The target is a GNAT family acetyltransferase from Gammaproteobacteria, shown here as a sequence that may be only one domain of the protein, and the binder is a nanobody.

Target sequence: MNISITSATLNDVIAITALTHELGYAANETKTQEWLTYILNSATHAVLIAVSGEALCGWIVVEKRISLEAGFKAEITGLVVSTQHRRAGVGNKLVQAAQVWATDLGLTRLAVHSNTTRDASHSFYQSLGFALKKTSHNYEKTI

Starting design of the binder: EVQLVESGGGVVQPGGSLRLSCVASRITISSSAMAWYRQTPGNQRDWLATIYTGGDTSYADSVKGRFTVSRDNAKNTVYLQMNSLRPEDTALYYCRDVFRRYWGQGTLVTVSS

Backbone model:
Amino acid sequence: MNISITSATLNDVIAITALTHELGYAANETKTQEWLTYILNSATHAVLIAVSGEALCGWIVVEKRISLEAGFKAEITGLVVSTQHRRAGVGNKLVQAAQVWATDLGLTRLAVHSNTTRDASHSFYQSLGFALKKTSHNYEKTI
Amino acid sequence: EVQLVESGGGVVQPGGSLRLSCVASRITISSSAMAWYRQTPGNQRDWLATIYTGGDTSYADSVKGRFTVSRDNAKNTVYLQMNSLRPEDTALYYCRDVFRRYWGQGTLVTVSS
């Protein structure tokens, strides 16, 4: 059983939306198309999908980030894996592909923020060699 | 082999209603999001509606309020109830298993006076 990783296209909008909705996010096909179009035209982002045969099994978004105090890094901003393929290594292959993308851009760090309430996500990233660096609060203000 | 078979298409007057069915074989649709699309000659397939595994639905603006997608998992079937039909709804209608990315063969709907 082979899982292949490719770049997403606009033909994947409905499937990406459905996977995102399955994981409990407020997904919307119109907004997903808008956001995917932006990301696909960005030199600092990649959206990759995992496919097994014809089935879409997951997606990942990775971004080149810059901070004044720490420089460049790649950051995974989203990772969704179908519950039906959870134990088939889909997440591992998606993260590995994101790492290749980051390395091809000359980046040496790959980061992710994981929700503290998702214990399985913590174990997953640690099994892939991520080290816990810090725990932080996320503050938001409507403007 | 996996098959999605649409039915219920036909000719109807403007303002009329049709109910389309999509029966799946060799797969169980309860584990997938299912969607309806339509296609006119020379154009891409347009997304119309999705029904998610949990039962929530989403619609394209062009059909909101007129079309309703539903499913009967026991019959392995997805439905599209189409009300207040217009001539511009004339198209070949397809269902799709969204996660498995299978298409049906299509059923023709013609709305004409």

Every structure described here was computed, and each verdict on binding was derived from those predicted interfaces, not from a measurement. Residue numbers simply count along each chain as shown.

The first mutant carried two swaps in the binder, G54K in CDR2 and F99L in CDR3. Together they were predicted to boost binding, and the pair became the working design. Phe99 had lain against the target's Ala18, Leu19 and Glu22, while its backbone hydrogen-bonded to the backbone of the target's Leu56. Leu99 kept that backbone bond and the contacts with Ala18 and Leu19, but let go of Glu22. A plausible reason is that a compact, greasy side chain suits Ala18 and Leu19 without setting an aromatic ring against a charged glutamate. Neither Gly54 nor Lys54 held a steady contact, and how the gain divides between the swaps is unknown.

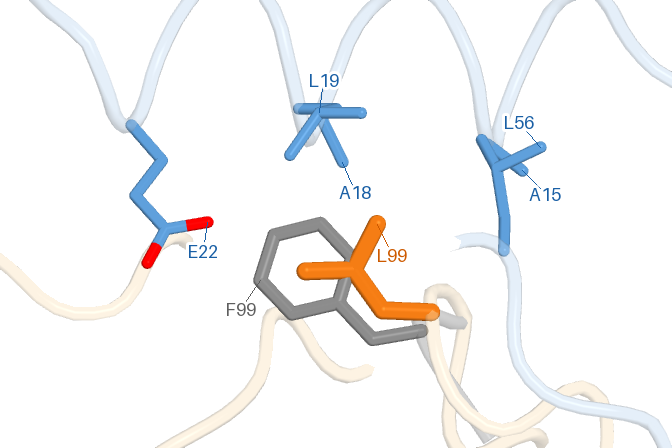
Close-up of F99L, with the old side chain in gray, the new one in orange and the target's Ala15, Ala18, Leu19, Glu22 and Leu56 in blue. Dashes in these pictures mark polar contacts in a single prediction; only those that persist from model to model count as bonds in the text.

The next mutant made one swap in CDR2, Y52V. It was predicted to destabilize the complex badly, so the working design stayed as it was. Tyr52 had rested on the target's Ala18 and His21 and hydrogen-bonded to its Glu29. With Val52, the model could not settle on a reliable placement. Valine is smaller and has no polar group in its side chain, so it could not have replaced both roles, which probably explains much of the loss.

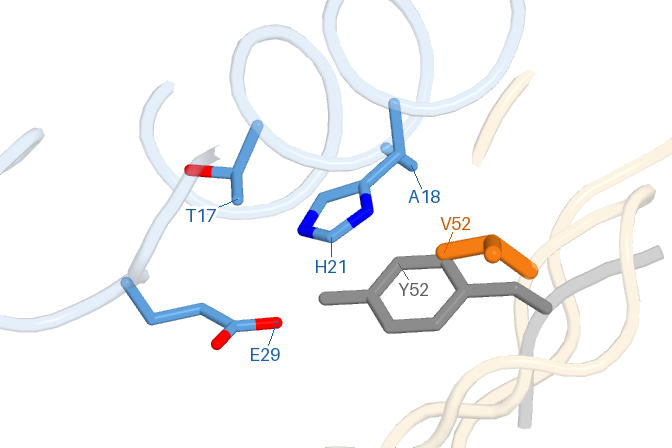
Close-up of Y52V, with the target's Thr17, Ala18, His21 and Glu29.

D56Y, also in CDR2, was predicted to be harmful, though less drastically, and it was not kept. Asp56 had both touched and hydrogen-bonded to the target's His21, whereas Tyr56 found no lasting partner. The binder's Thr50 also lost its hydrogen bond to the target's Glu29. Aspartate is small and acidic, a natural partner for histidine; tyrosine is bulky and normally uncharged, which may be why the contact disappeared.

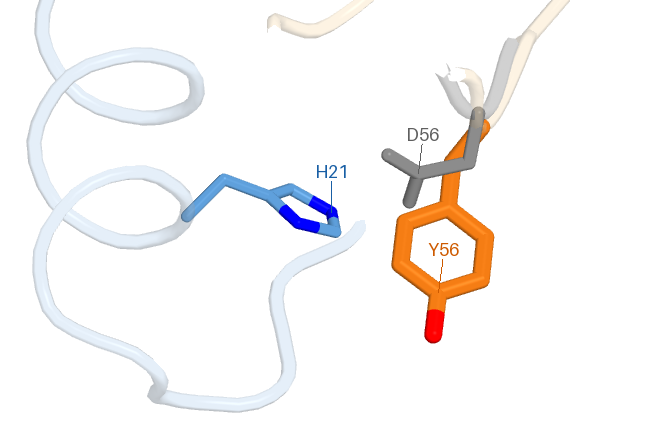
Close-up of D56Y, with the target's His21.

Two swaps came together in the following mutant: S31Y in CDR1 and L99E in CDR3. The pair was predicted to diminish binding, and the working design was retained. At position 31 the contact did not change, since the binder's backbone still hydrogen-bonded to the target's Gln84. At position 99 the greasy contacts with Ala18 and Leu19 vanished, and Glu99 sat close to the target's Glu22. The backbone bond to Leu56 survived, and Glu99 gained a hydrogen bond to Gln84. Elsewhere, the binder's Tyr37 now touched Ile14, and the backbone of its Arg101 bonded to that of Glu54. Those gains did not make up the difference, perhaps because two negative charges repel, although the pairing leaves the blame unassigned.

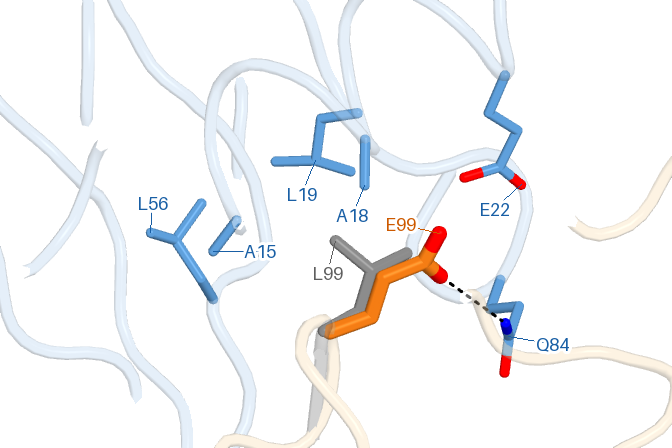
Close-up of L99E, with the target's Ala15, Ala18, Leu19, Glu22, Leu56 and Gln84.

Position 52 was changed again, this time by Y52N. This mutant was predicted to be severely harmful, and the working design stood. Asparagine is polar and can hydrogen-bond, yet no dependable pose emerged in which it took over from Tyr52 against Ala18, His21 and Glu29. It lacks tyrosine's large aromatic ring, so a polar group alone was probably not enough here.

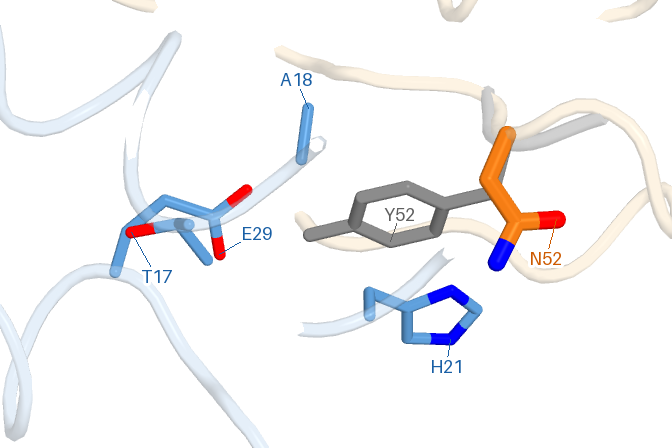
Close-up of Y52N, laid onto the earlier design's pose, with the target's Thr17, Ala18, His21 and Glu29.

Y52L and D56H, both in CDR2, were then combined. The double mutant was predicted to destabilize the complex to a plain but not extreme degree, and it was set aside. Leu52 still lay against the target's Ala18 and His21 and reached Glu22 as well, but the hydrogen bond to Glu29 was gone. His56 touched His21 without the hydrogen bond that Asp56 had made. Thr50 lost its bond to Glu29, and Leu99 its contact with Ala18. In return, the binder's Thr53 met Glu22 and its Arg100 met Ala55. Greasy contact seems to have been a poor exchange for lost polar bonds, though the two swaps cannot be judged separately.

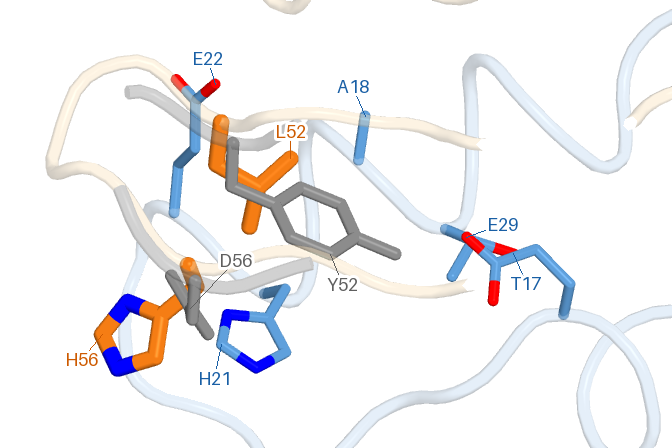
Close-up of Y52L and D56H, with the target's Thr17, Ala18, His21, Glu22 and Glu29.

Another double mutant joined Y52P in CDR2 to L99V in CDR3. It was predicted to diminish binding greatly, leaving the working design in place. Neither new residue could be positioned with confidence, so the contacts of Tyr52 with Ala18, His21 and Glu29, and those of Leu99 with Ala18, Leu19 and Leu56, could no longer be relied on. Proline has neither an aromatic ring nor a hydroxyl, and valine is smaller than leucine. Which swap did more damage cannot be told.

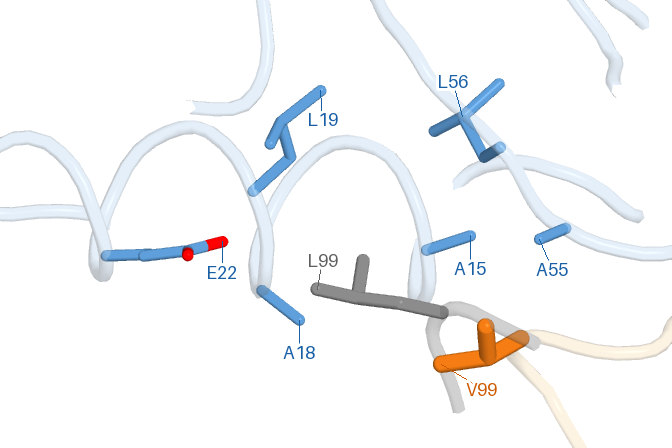
Close-up of L99V, with the target's Ala15, Ala18, Leu19, Glu22, Ala55 and Leu56.

S58G in CDR2 was paired with L99T in CDR3, and this mutant too was predicted to be very harmful and was dropped. Ser58 had hydrogen-bonded to the target's Glu29, which glycine, having no side chain to speak of, could not do in the same way. Threonine is smaller and more polar than leucine, so it probably suited Ala18 and Leu19 less well. The model gave no trustworthy position for either residue, and the two effects remain entangled.

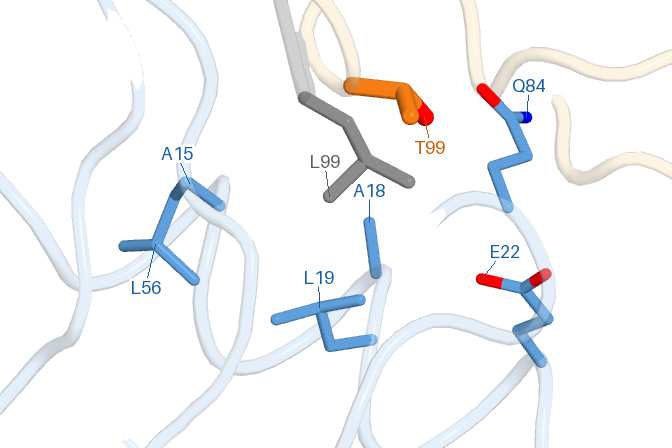
Close-up of L99T, with the target's Ala15, Ala18, Leu19, Glu22, Leu56 and Gln84.

S31L, a single swap in CDR1, was predicted to be harmless: binding came out about the same, and the working design was left unchanged. Before and after, the contact was a hydrogen bond from the binder's backbone at position 31 to the target's Gln84. Because the side chain was not making that bond, exchanging a small polar one for a larger greasy one probably had little to disturb.

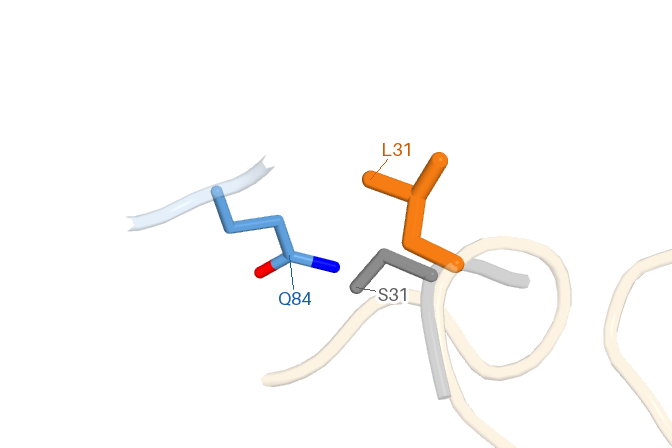
Close-up of S31L, with the target's Gln84.

Y52L was next tried without any partner. It was predicted to destabilize the complex severely, and the working design held. No reliable pose remained for Leu52, in contrast to the double mutant with D56H, where leucine had been placed against Ala18 and His21. Why the single swap fared worse than the pair is not clear from the contacts. Leucine is greasy and fairly large, but it cannot offer the hydrogen bond that Tyr52 made to Glu29.

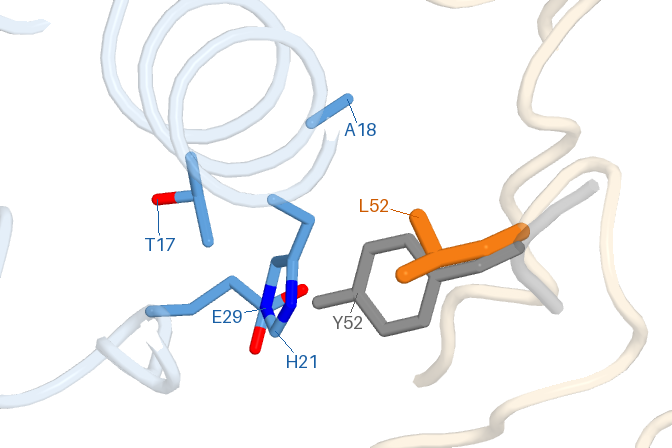
Close-up of Y52L, with the target's Thr17, Ala18, His21 and Glu29.

L99I, in CDR3, was predicted to be harmful, and it was not carried forward. Yet the listed contacts were identical: Ile99, like Leu99, lay against the target's Ala18 and Leu19 and kept the backbone bond to Leu56. The contacts therefore do not explain the drop. Isoleucine is as greasy as leucine but branches closer to the backbone, so shape may matter at this position.

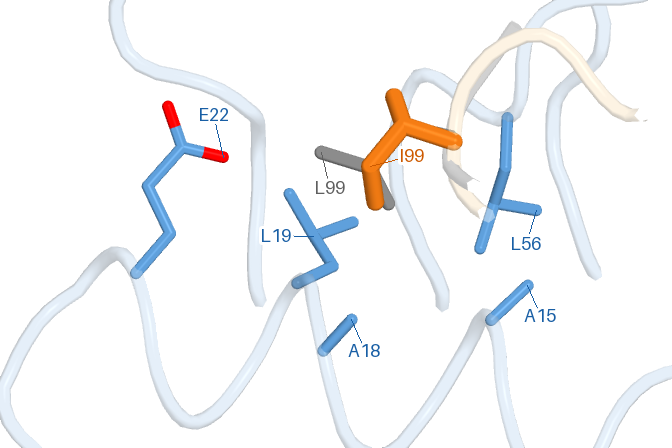
Close-up of L99I, with the target's Ala15, Ala18, Leu19, Glu22 and Leu56.

I29V, in CDR1, was predicted to stabilize the complex, and it joined the working design. Neither Ile29 nor Val29 had a steady contact with the target, so nothing at the interface accounts for the gain. Any influence was presumably indirect, and its route is unknown.

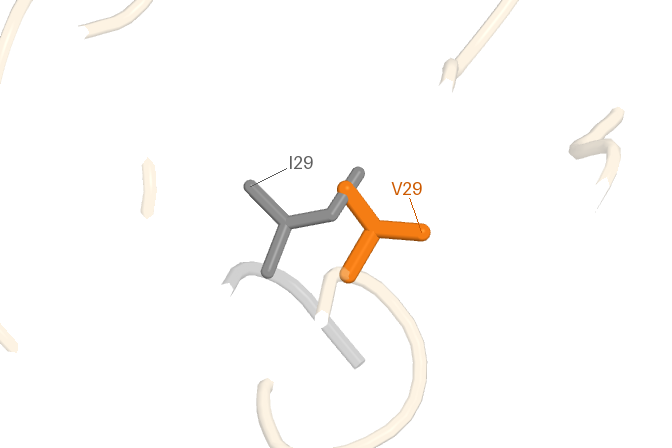
Close-up of I29V, with no target residue close enough to be drawn.

The following mutant made two swaps at once, K54G and L99F, restoring the starting residues at both positions while keeping Val29. It was predicted to diminish binding, so Lys54 and Leu99 stayed in the working design. By this stage Lys54 rested on the target's His21, a contact that Gly54 could not keep. Leu99 touched Ala15, Ala18 and Leu19; Phe99 gave up Ala15 and returned to Glu22. This agrees with the first mutant, in which the opposite changes helped, but again the two positions moved together.

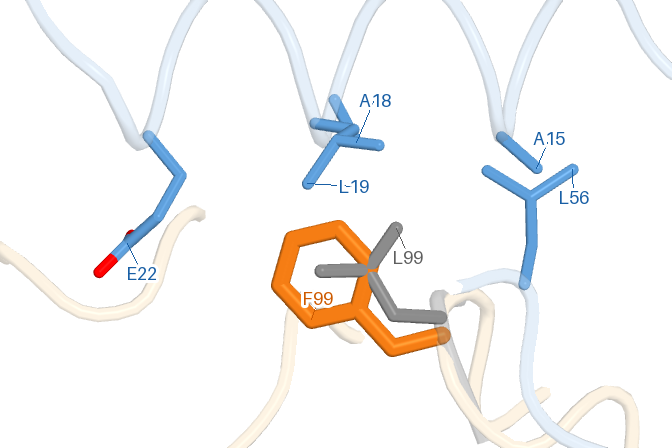
Close-up of L99F, with the target's Ala15, Ala18, Leu19, Glu22 and Leu56.

Y52R put a long, positively charged side chain in CDR2, near the target's Glu29. Attractive as that pairing of charges may look, the mutant was predicted to be severely harmful, and Tyr52 was kept. Arg52 had no dependable pose, and the contacts with Ala18, His21 and Glu29 were lost with the tyrosine. An opposite charge apparently could not stand in for an aromatic ring that also carries a hydroxyl.

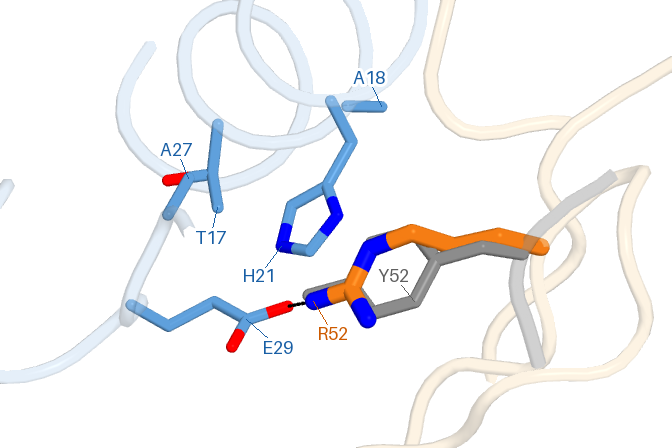
Close-up of Y52R, with the target's Thr17, Ala18, His21, Ala27 and Glu29.

V98I, in CDR3, was predicted to destabilize the complex strongly, and the working design did not change. On contacts alone it looked like an improvement: Val98 had touched the target's Ile14 and Ala15, and Ile98 touched both and Ala18 too. The contacts thus fail to account for the result. One possibility is that the slightly larger side chain fitted only at a cost elsewhere.

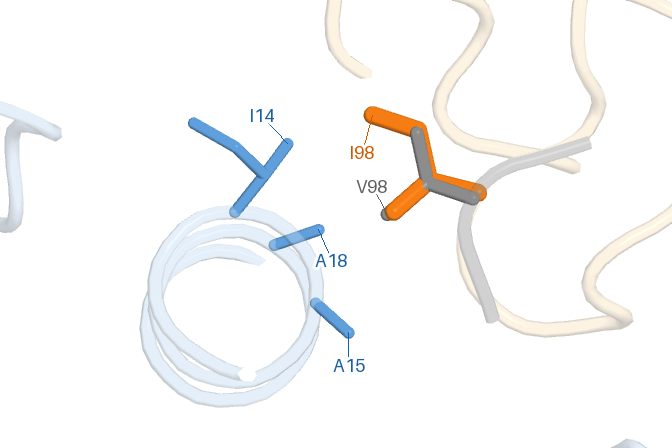
Close-up of V98I, with the target's Ile14, Ala15 and Ala18.

A33V, in CDR1, was predicted to boost binding by a large margin, and it was taken into the working design. Ala33 had only grazed the target's Ala18, while Val33 lay firmly against both Ala18 and Glu22. Around it, Tyr52 also came to touch Glu22, and Thr53 hydrogen-bonded to Glu22 through both its backbone and its side chain. There were losses as well: the backbone bond from Ser31 to Gln84, the bond from Thr50 to Glu29, and the salt bridge from Arg101 to Asp12. The extra greasy bulk probably filled space that alanine had left open, and the new contacts seem to have outweighed the old.

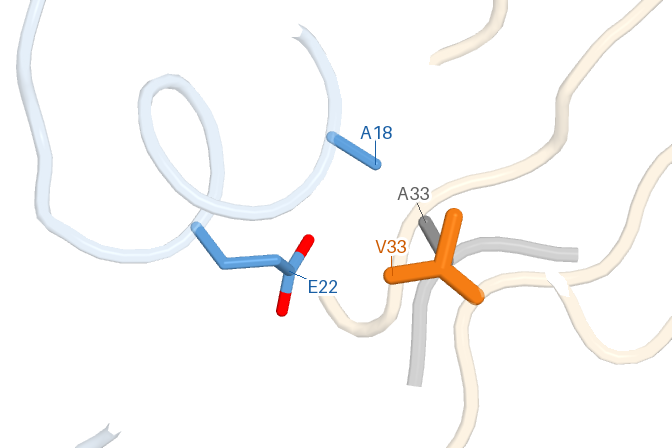
Close-up of A33V, with the target's Ala18 and Glu22.

T53Y, in CDR2, was predicted to be severely harmful, and the working design remained as it was. Tyr53 still lay against the target's Glu22, but both hydrogen bonds made by Thr53 were gone, and Val33 and Tyr52 lost their contact with Glu22 too. The salt bridge between the binder's Arg101 and the target's Asp12 returned without rescuing the mutant. Tyrosine's bulk may have upset a closely fitted group of residues.

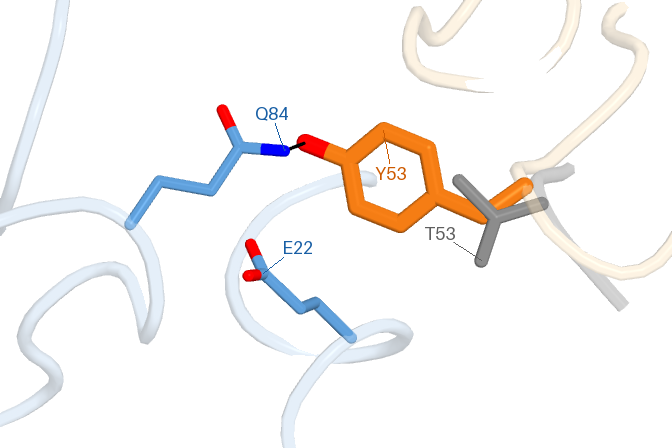
Close-up of T53Y, with the target's Glu22 and Gln84.

The best design overall was therefore the one completed by A33V, which differed from the start by I29V, A33V, G54K and F99L and was predicted to bind far better.

Final design of the binder: EVQLVESGGGVVQPGGSLRLSCVASRITVSSSVMAWYRQTPGNQRDWLATIYTKGDTSYADSVKGRFTVSRDNAKNTVYLQMNSLRPEDTALYYCRDVLRRYWGQGTLVTVSS

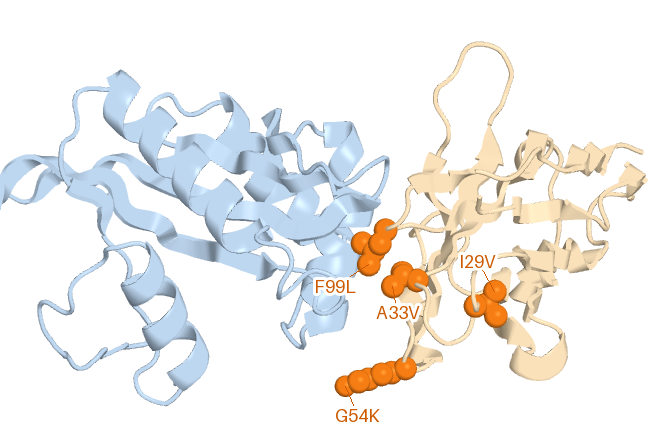
The whole final complex, with the target in pale blue, the binder in pale orange and the side chains that differ from the start as orange spheres.

What this target wants, as far as the predictions favor anything, is a greasy core with precise polar contacts around it. The core lies on the target's Ile14, Ala15, Ala18 and Leu19. There the predictions favor leucine at binder position 99, where isoleucine alone did worse, and phenylalanine, glutamate, valine and threonine did worse in company with other swaps. They favor valine at 98, where even isoleucine was costly, and valine over alanine at 33.

Around that core, position 52 calls for tyrosine, whose ring meets Ala18 and His21 while it also bonds to Glu29. Valine, asparagine, leucine and arginine each failed there alone, and proline failed alongside another swap. Position 53 favors a small side chain that can hydrogen-bond to Glu22, as threonine does, and position 56 favors a small acid facing His21. Ser58 bonds to Glu29, but its only replacement was tested with a second swap. Trp47 and Tyr37, which touch Ile14, were never varied, so their importance is only suggested by their contacts.

Lysine at 54 is a reasonable choice near His21, though it was only ever tested together with position 99. Valine at 29 helped for reasons the interface does not show. Position 31 tolerated leucine, at least before Val33 was in place.

The predictions advise against trading Tyr52 for a side chain that supplies only grease, only polarity or only charge, against crowding positions 53 and 98, and probably against placing a negative charge near Glu22. They also caution against counting contacts: Ile98 gained one and did far worse, while the best design gave up a salt bridge and did far better.